A nanobody against an Oceanospirillum histidine kinase

The starting design was a 124-residue nanobody set against a largely helical face of a histidine kinase from Oceanospirillum, possibly a single domain of that protein. All structures and outcomes described here are predictions from a structural model, plausible but untested by experiment. Residues are numbered sequentially along each chain, not by an antibody scheme.

Target sequence: MEPIFVPDSEQVRRWLNEGSTTNFVCEHCDGLHLTDLQQLDGVLDSRIFVESDHLYITSELEIRPTALLPMTIELSRMNVAFPHIKLFLEVTDESLPKLIIMDTLHTRAGVSFSQFRHFLLTTMETTRQLVTDCQEMGILTYPDQGESEEDDESESVSLH

Starting design: EVQLVESGGGVVQPGRSLRLSCAASGFTLSYSSMHWVRQAPGKGLEWIGNIIGSSLINYNPSLKSLVTISRDDSTNTLYLQMNSLRAEDTAIYYCAKAKYFDYYGDDLDALDYWGKGTLVTVSS

Backbone model:
């Protein structure tokens, strides 16, 4: 039987390292950064936060301000399509809006490494799909959406 | 590959109604800004309206009372319902997809993919 714990941040980091999931901490922020998700084009930030009775993964995508209204309308459908995650918009006066992708694992009853790893990999896979969907919609400020395969490249003169 | 195929055109009497379909493949309608455009004989292209995602819909003000845009996600099909048709509604009707999900406008140069069109003839 695999041992179960109510993990703290140190245990979560040990589990990330055992599973070879690249991570880091930074001097001025909370949580554990997930390198593989942060490397995706259009992802500003991706972290795990560990609380006393749950942990959660958040990924932040910066979107064009013109996408706020249509995304607000679509989020209900998108949340139904990905029922284990929560999608929401964060809007401030000081920055471009963000789409937040969040998933939570309750830990008070204890969690094994296998359960944590299944949660982690499932959340990462869904996050990758959502990032891909957002890139195809052309709503991210990263990467450059003007070079998508939707262009008729017959007119371009070798844009390499 | 993005493909758009219009159907449902034909000859119809004035005052009647007609529903056009646009079968879409290679992309998800709910992640798209989709447009209806028409071209009457000897005229330029006229933007009819769009649907962005599932329910953000805009219409050409001159046509708003005559048309309704809708979609069916289970069949990935866009619809144009036209009511109280007149001879001036005789045209080739096109569906088109904008490059960006958040394109709300009526500038036809922003529309990257077009169907072949379906002819509607309104005559006695």
């Amino acid at each position: 039987m695999e041992p179960i714990f109510v993990p703290d941040s140190e245990q979560v980091r040990r589990w990330l390292n055992e599973g070879s999931t690249t991570n880091f901490v930074c001097e001025h922020c909370d949580g554990l950064h997930l390198t593989d998700l942060q490397q995706l084009d259009g992802v500003l930030d991706s972290r795990i936060f560990v609380e006393s009775d749950h942990l959660y993964i958040t990924s932040e995508l910066e979107i064009r301000p013109t996408a706020l209204l249509p995304m607000t309308i679509e989020l209900s459908r998108m949340n139904v399509a990905f029922p284990h995650i929560k999608l929401f918009l964060e809007v401030t006066d000081e920055s471009l809006p963000k789409l937040i992708i969040m998933d939570t694992l309750h830990t008070r009853a204890g969690v094994s490494f296998s359960q944590f790893r299944h949660f982690l990999l499932t959340t990462m896979e869904t996050t990758r799909q959502l990032v891909t969907d957002c890139q195809e919609m052309g709503i991210l400020t990263y990467p450059d959406q003007g070079e998508s395969e939707e262009d008729d490249e017959s007119e371009s003169v070798s844009l390499h | 590959e993005v493909q758009l195929v219009e159907s449902g055109g034909g000859v119809v009497q004035p005052g009647r109604s007609l529903r056009l379909s646009c079968a879409a493949s290679g992309f998800t309608l709910s992640y798209s800004s989709m447009h209806w455009v028409r071209q009457a004989p000897g005229k330029g292209l006229e933007w009819i309206g769009n649907i962005i995602g599932s329910s953000l819909i805009n219409y050409n003000p001159s046509l708003k009372s005559l048309v309704t845009i809708s979609r069916d996600d289970s069949t990935n099909t866009l619809y144009l319902q036209m009511n109280s048709l007149r001879a001036e509604d005789t045209a080739i009707y096109y569906c088109a997809k904008a490059k960006y999900f958040d394109y709300y406008g009526d500038d036809l140069d922003a529309l990257d993919y077009w169907g072949k069109g379906t002819l509607v003839t309104v005559s006695s």

All three binding loops met the target. In CDR3, Phe101 lay against target residues Pro70, Met71, Glu74, Met137 and Ile139, while Asp102 formed a salt bridge with the target's Arg64. In CDR2, Leu56 covered a nonpolar patch around target Pro70, and Ser54 hydrogen-bonded to target Glu74. Tyr31 of CDR1 rested on the target's Asp133 and Met137.

The first trial combined S54Y and D102K, and predicted binding was far weaker. Binder Ser54 had hydrogen-bonded to the target's Glu74, and binder Asp102 to its Thr66, alongside the salt bridge to Arg64. The variant could not be placed reliably, so its contacts were unknown. A lysine might be repelled by the arginine, but the two changes were not separated. The starting design remained the current lead.

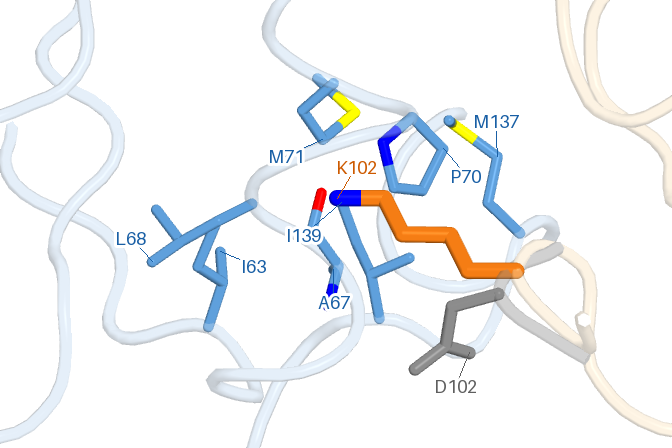
D102K laid onto the earlier pose, with the old side chain gray, the new one orange and target residues, including Ala67, Pro70 and Ile139, blue. In every panel, a dashed line is a polar contact in that particular model; the text counts only contacts that most of the models share.

With L56I in CDR2, predicted affinity was lower. Leucine had touched the target's Leu69, Pro70 and Ile73, whereas isoleucine reached only the latter two. The binder also shifted, and its Phe101 lost contact with target Met71. Isoleucine branches closer to the backbone, a shape that probably covered this patch less well.

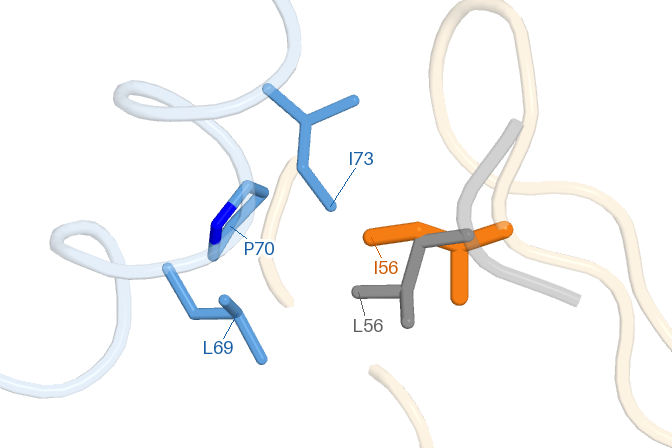
L56I beside target Leu69, Pro70 and Ile73.

D102L, in CDR3, was predicted to be severely damaging. Leucine is close to aspartate in size but can neither pair with the target's Arg64 nor accept a hydrogen bond from its Thr66. No dependable pose emerged, which suggested that these polar contacts helped to anchor the loop.

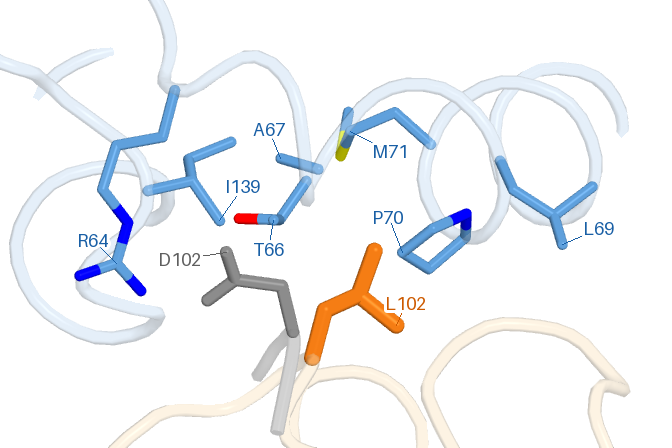
D102L laid onto the earlier pose, near target Arg64, Thr66 and Ala67.

The next trial made Y100N, also in CDR3, and predicted affinity increased. Tyrosine had leaned on the target loop residues Arg64 and Gly138, and the smaller asparagine kept only Gly138. No new contact explained the gain, although the aromatic ring was evidently dispensable. This variant became the current lead.

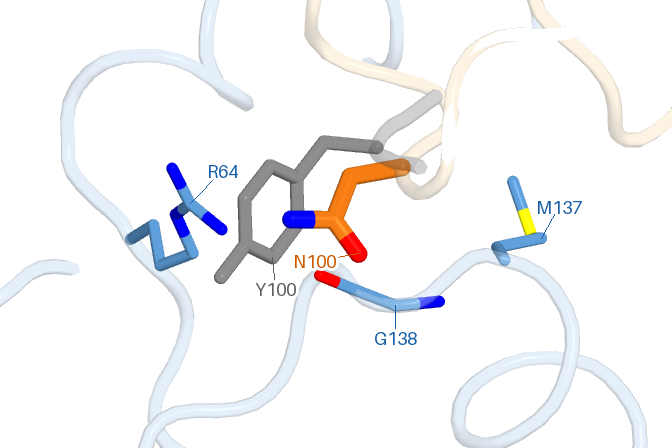
Y100N with the old binder laid onto the new pose, near target Arg64, Met137 and Gly138.

Adding T28Y in CDR1 gave a design predicted to bind much more weakly. In the current lead, Thr28 made hydrogen bonds with the target's Glu136, including one involving backbone. The variant had no trustworthy placement. Tyrosine also carries a hydroxyl, but presumably held it too far out to stand in for that of threonine.

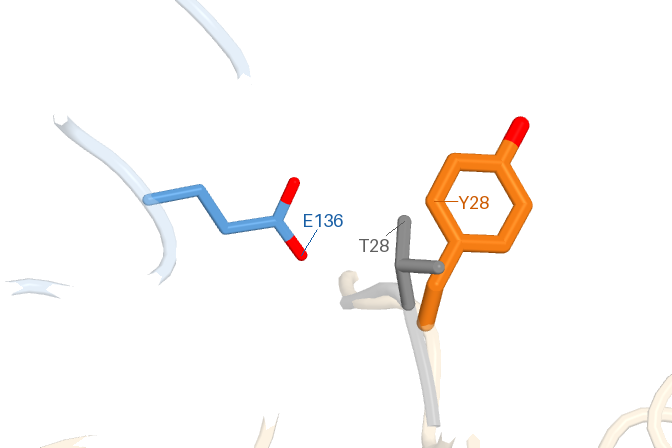
T28Y laid onto the earlier pose, beside target Glu136.

When S30L in CDR1 was paired with G53S in CDR2, predicted affinity decreased sharply. Both original residues had only grazed the target, Ser30 at Glu74 and Arg77, and Gly53 at Glu74. Such faint contacts did not account for the loss of a reliable pose. The loop may have needed glycine's flexibility, but either change could have been responsible.

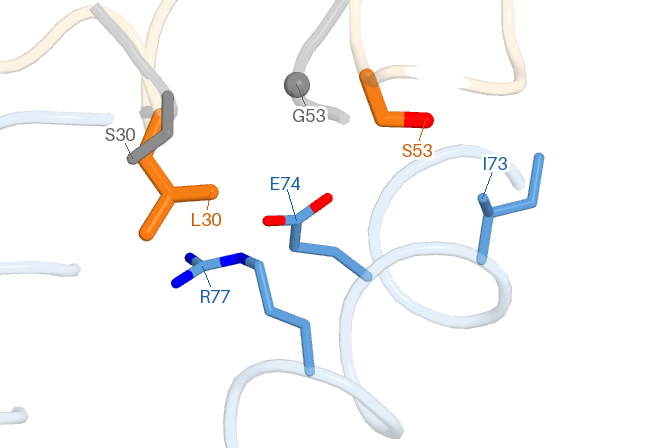
S30L and G53S laid onto the earlier pose, near target Ile73, Glu74 and Arg77.

Y104H in CDR3 made predicted binding much weaker. The tyrosine had lain against the target's Leu69, Pro70 and His160, while histidine kept no consistent contact. Its smaller, more polar ring was probably a poor cover for the nonpolar leucine and proline.

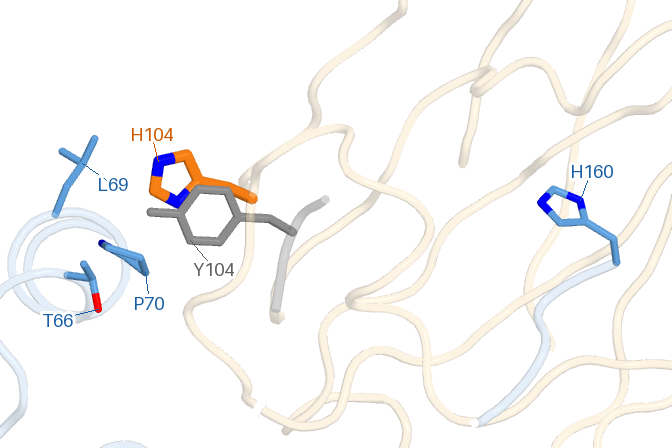
Y104H with target Thr66, Leu69, Pro70 and His160.

After S55R in CDR2, predicted affinity was far lower. Serine had merely brushed the target's Ile73, and the variant found no convincing pose. A long, charged side chain may have been unwelcome beside a hydrophobic patch, though so light a contact offered little evidence.

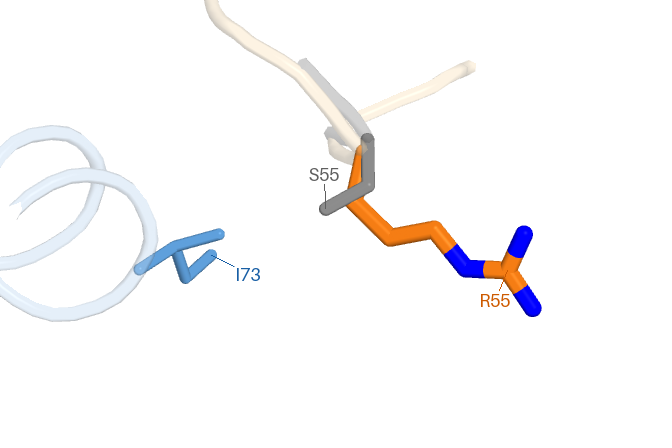
S55R laid onto the earlier pose, beside target Ile73.

Two CDR1 changes, T28I and Y31P, were together predicted to be highly damaging. Isoleucine lacked the hydroxyl that Thr28 had offered to target Glu136. Proline replaced a tyrosine that had hydrogen-bonded to target Asp133 and lain against it and Met137, and it may also have distorted the loop. The new pose was uncertain, and the loss could not be assigned to either change.

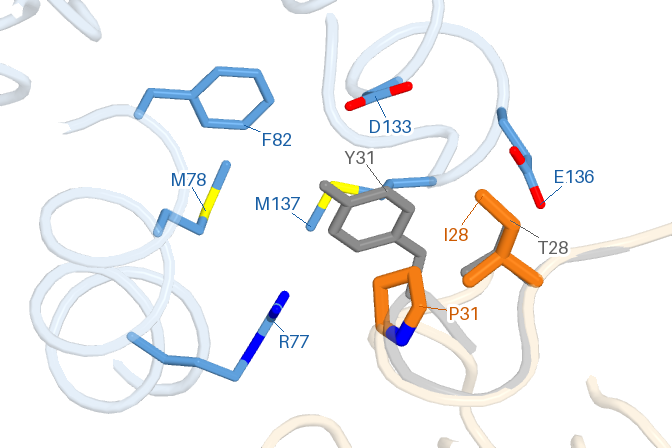
T28I and Y31P laid onto the earlier pose, near target Asp133, Glu136 and Met137.

The nanobody carrying S30D was predicted to bind far more weakly. The CDR1 serine had sat at the fringe of the target's Glu74 and Arg77, and with aspartate no credible arrangement was found. Repulsion from Glu74 was a possible cause, despite the nearby arginine.

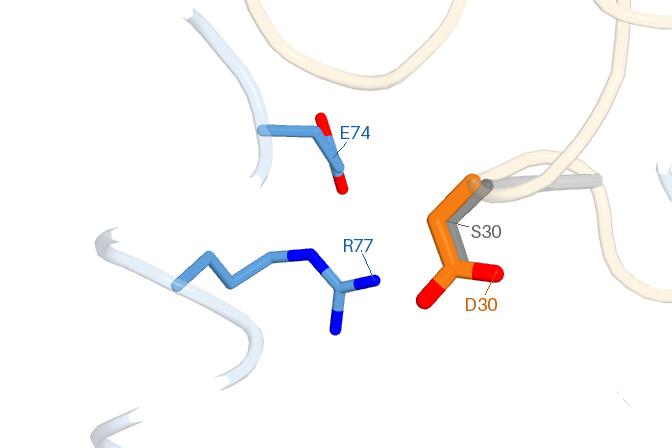
S30D laid onto the earlier pose, near target Glu74 and Arg77.

D102Y and D107L were tried together in CDR3, and predicted affinity decreased greatly. Binder Asp107 had made no lasting target contact, whereas Asp102 had engaged the target's Arg64, Thr66, Ala67 and Ile139. The variant could not be positioned with confidence. Losing the salt bridge was a likely cause, as with D102L, though D107L may have contributed.

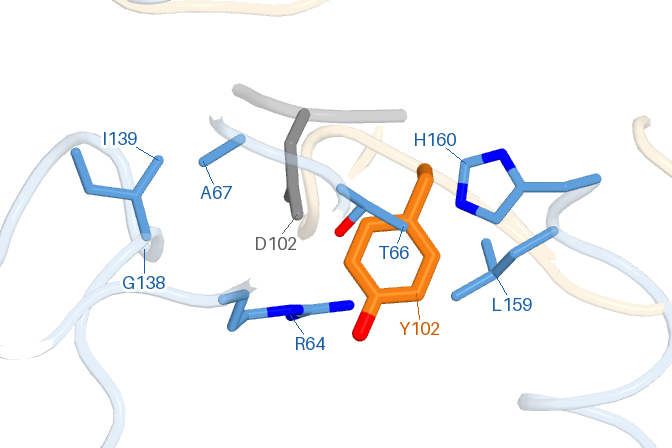
D102Y laid onto the earlier pose, near target Arg64, Thr66, Ala67 and Ile139.

For S54W in CDR2, predicted binding was weaker. Tryptophan preserved the backbone hydrogen bond with the target's Glu74 and lay against its Arg77, but serine's other hydrogen bond to Glu74 disappeared. Packing by the ring apparently did not repay the loss of that polar contact.

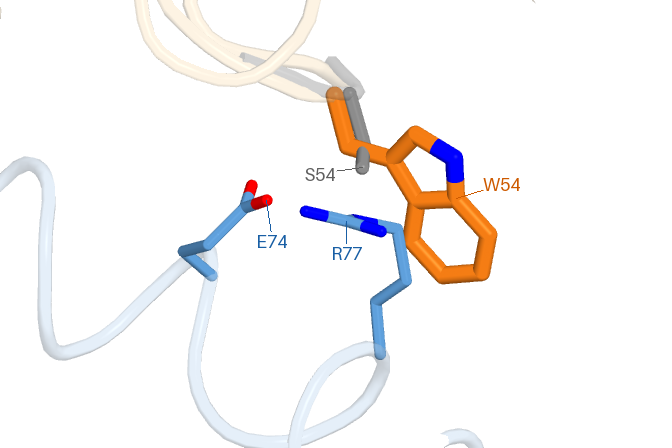
S54W beside target Glu74 and Arg77.

L56W, in the same loop, was predicted to be advantageous. In the current lead, leucine touched only Pro70 and Ile73 of the target, and tryptophan extended that coverage to Leu69. Binder Asp102 also gained packing against target Arg64. The broad indole ring seemed to span the helical patch that isoleucine had covered only partly. The design with Y100N and L56W became the current lead.

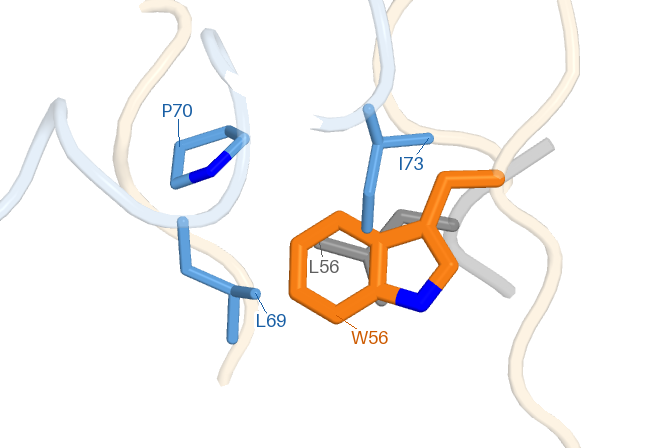
L56W beside target Leu69, Pro70 and Ile73.

S30K in CDR1 left predicted affinity about the same. Lysine, like serine, hardly reached the target's Glu74, and elsewhere binder Ser54 lost a hydrogen bond to target Arg77. The contrast with S30D suggested that charge mattered more than size here. The change was not carried forward.

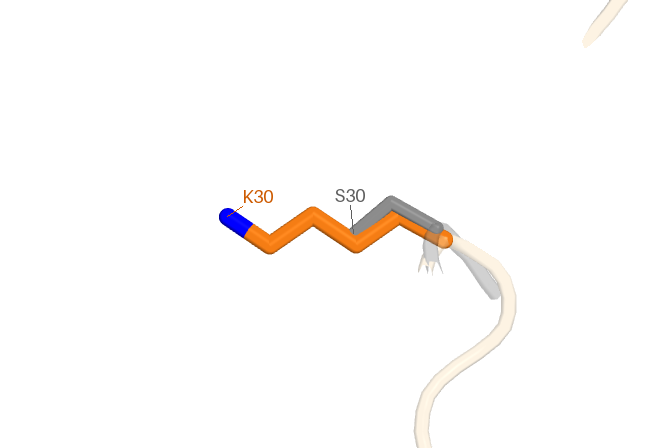
S30K, with no target residue close enough to be drawn.

With Y31L in CDR1 and S54R in CDR2, the nanobody was predicted to bind more tightly. Leu31 gave up tyrosine's hydrogen bond to target Asp133, but touched Glu136 as well as Asp133 and Met137. Arg54 retained the backbone hydrogen bond with target Glu74 and the packing against Arg77. It traded serine's other hydrogen bonds to those residues for a salt bridge and packing with Glu74. Binder Asp102 lost its added packing against target Arg64. The new charge pair was a plausible source of the gain, but neither change was tested alone. Both were kept.

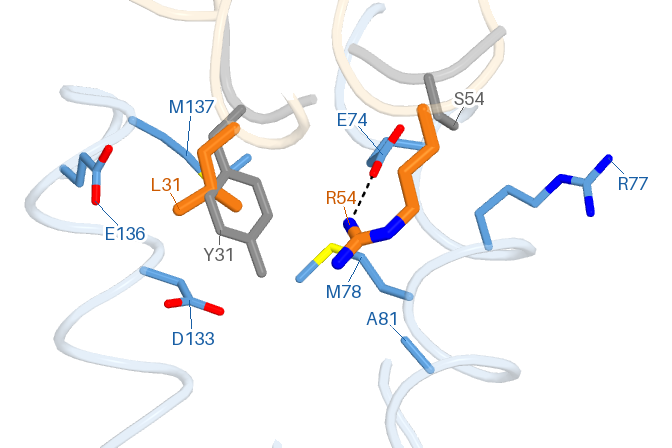
Y31L and S54R with target Glu74, Arg77, Asp133, Glu136 and Met137.

The best design overall thus carried Y31L, S54R, L56W and Y100N. Its predicted affinity was much higher than that of the starting design, and its interface was modelled with confidence.

Final design: EVQLVESGGGVVQPGRSLRLSCAASGFTLSLSSMHWVRQAPGKGLEWIGNIIGRSWINYNPSLKSLVTISRDDSTNTLYLQMNSLRAEDTAIYYCAKAKNFDYYGDDLDALDYWGKGTLVTVSS

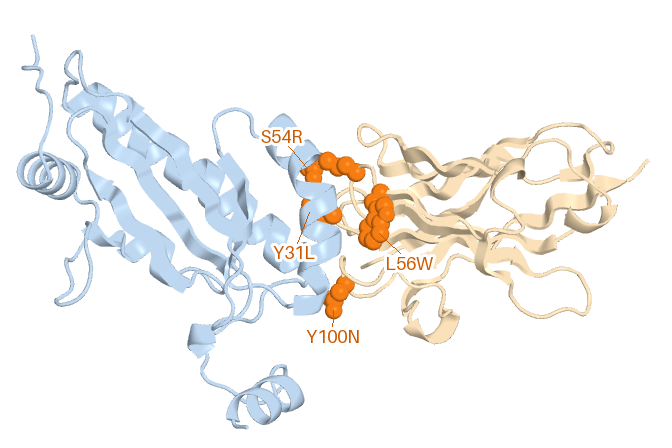
The final complex, with the target pale blue, the binder pale orange and the side chains that differ from the start as orange spheres.

The predictions favored a binder that covered the target's nonpolar surface and met the surrounding charges with suitable partners. On the patch formed by target Leu69, Pro70 and Ile73, they preferred large aromatic side chains, Trp56 and Tyr104. Binder Phe101, which was never varied, reached from target Pro70 and Met71 to Met137 and Ile139, and made a hydrogen bond between its backbone and that of Met137. Around this core, the favored binder residues were aspartate at 102 for target Arg64 and Thr66, threonine at 28 for target Glu136, and a side chain at 54 able to bond with target Glu74. Arginine served there in combination with leucine at 31, and asparagine was preferred to tyrosine at 100.

The predictions argued against removing the acid at binder position 102 or adding one at 30, and against isoleucine at 56, histidine at 104, arginine at 55 and bulky aromatic rings at 28 or 54. A larger ring was favored where it extended nonpolar coverage, but not where it displaced a hydrogen bond to one of the target's glutamates.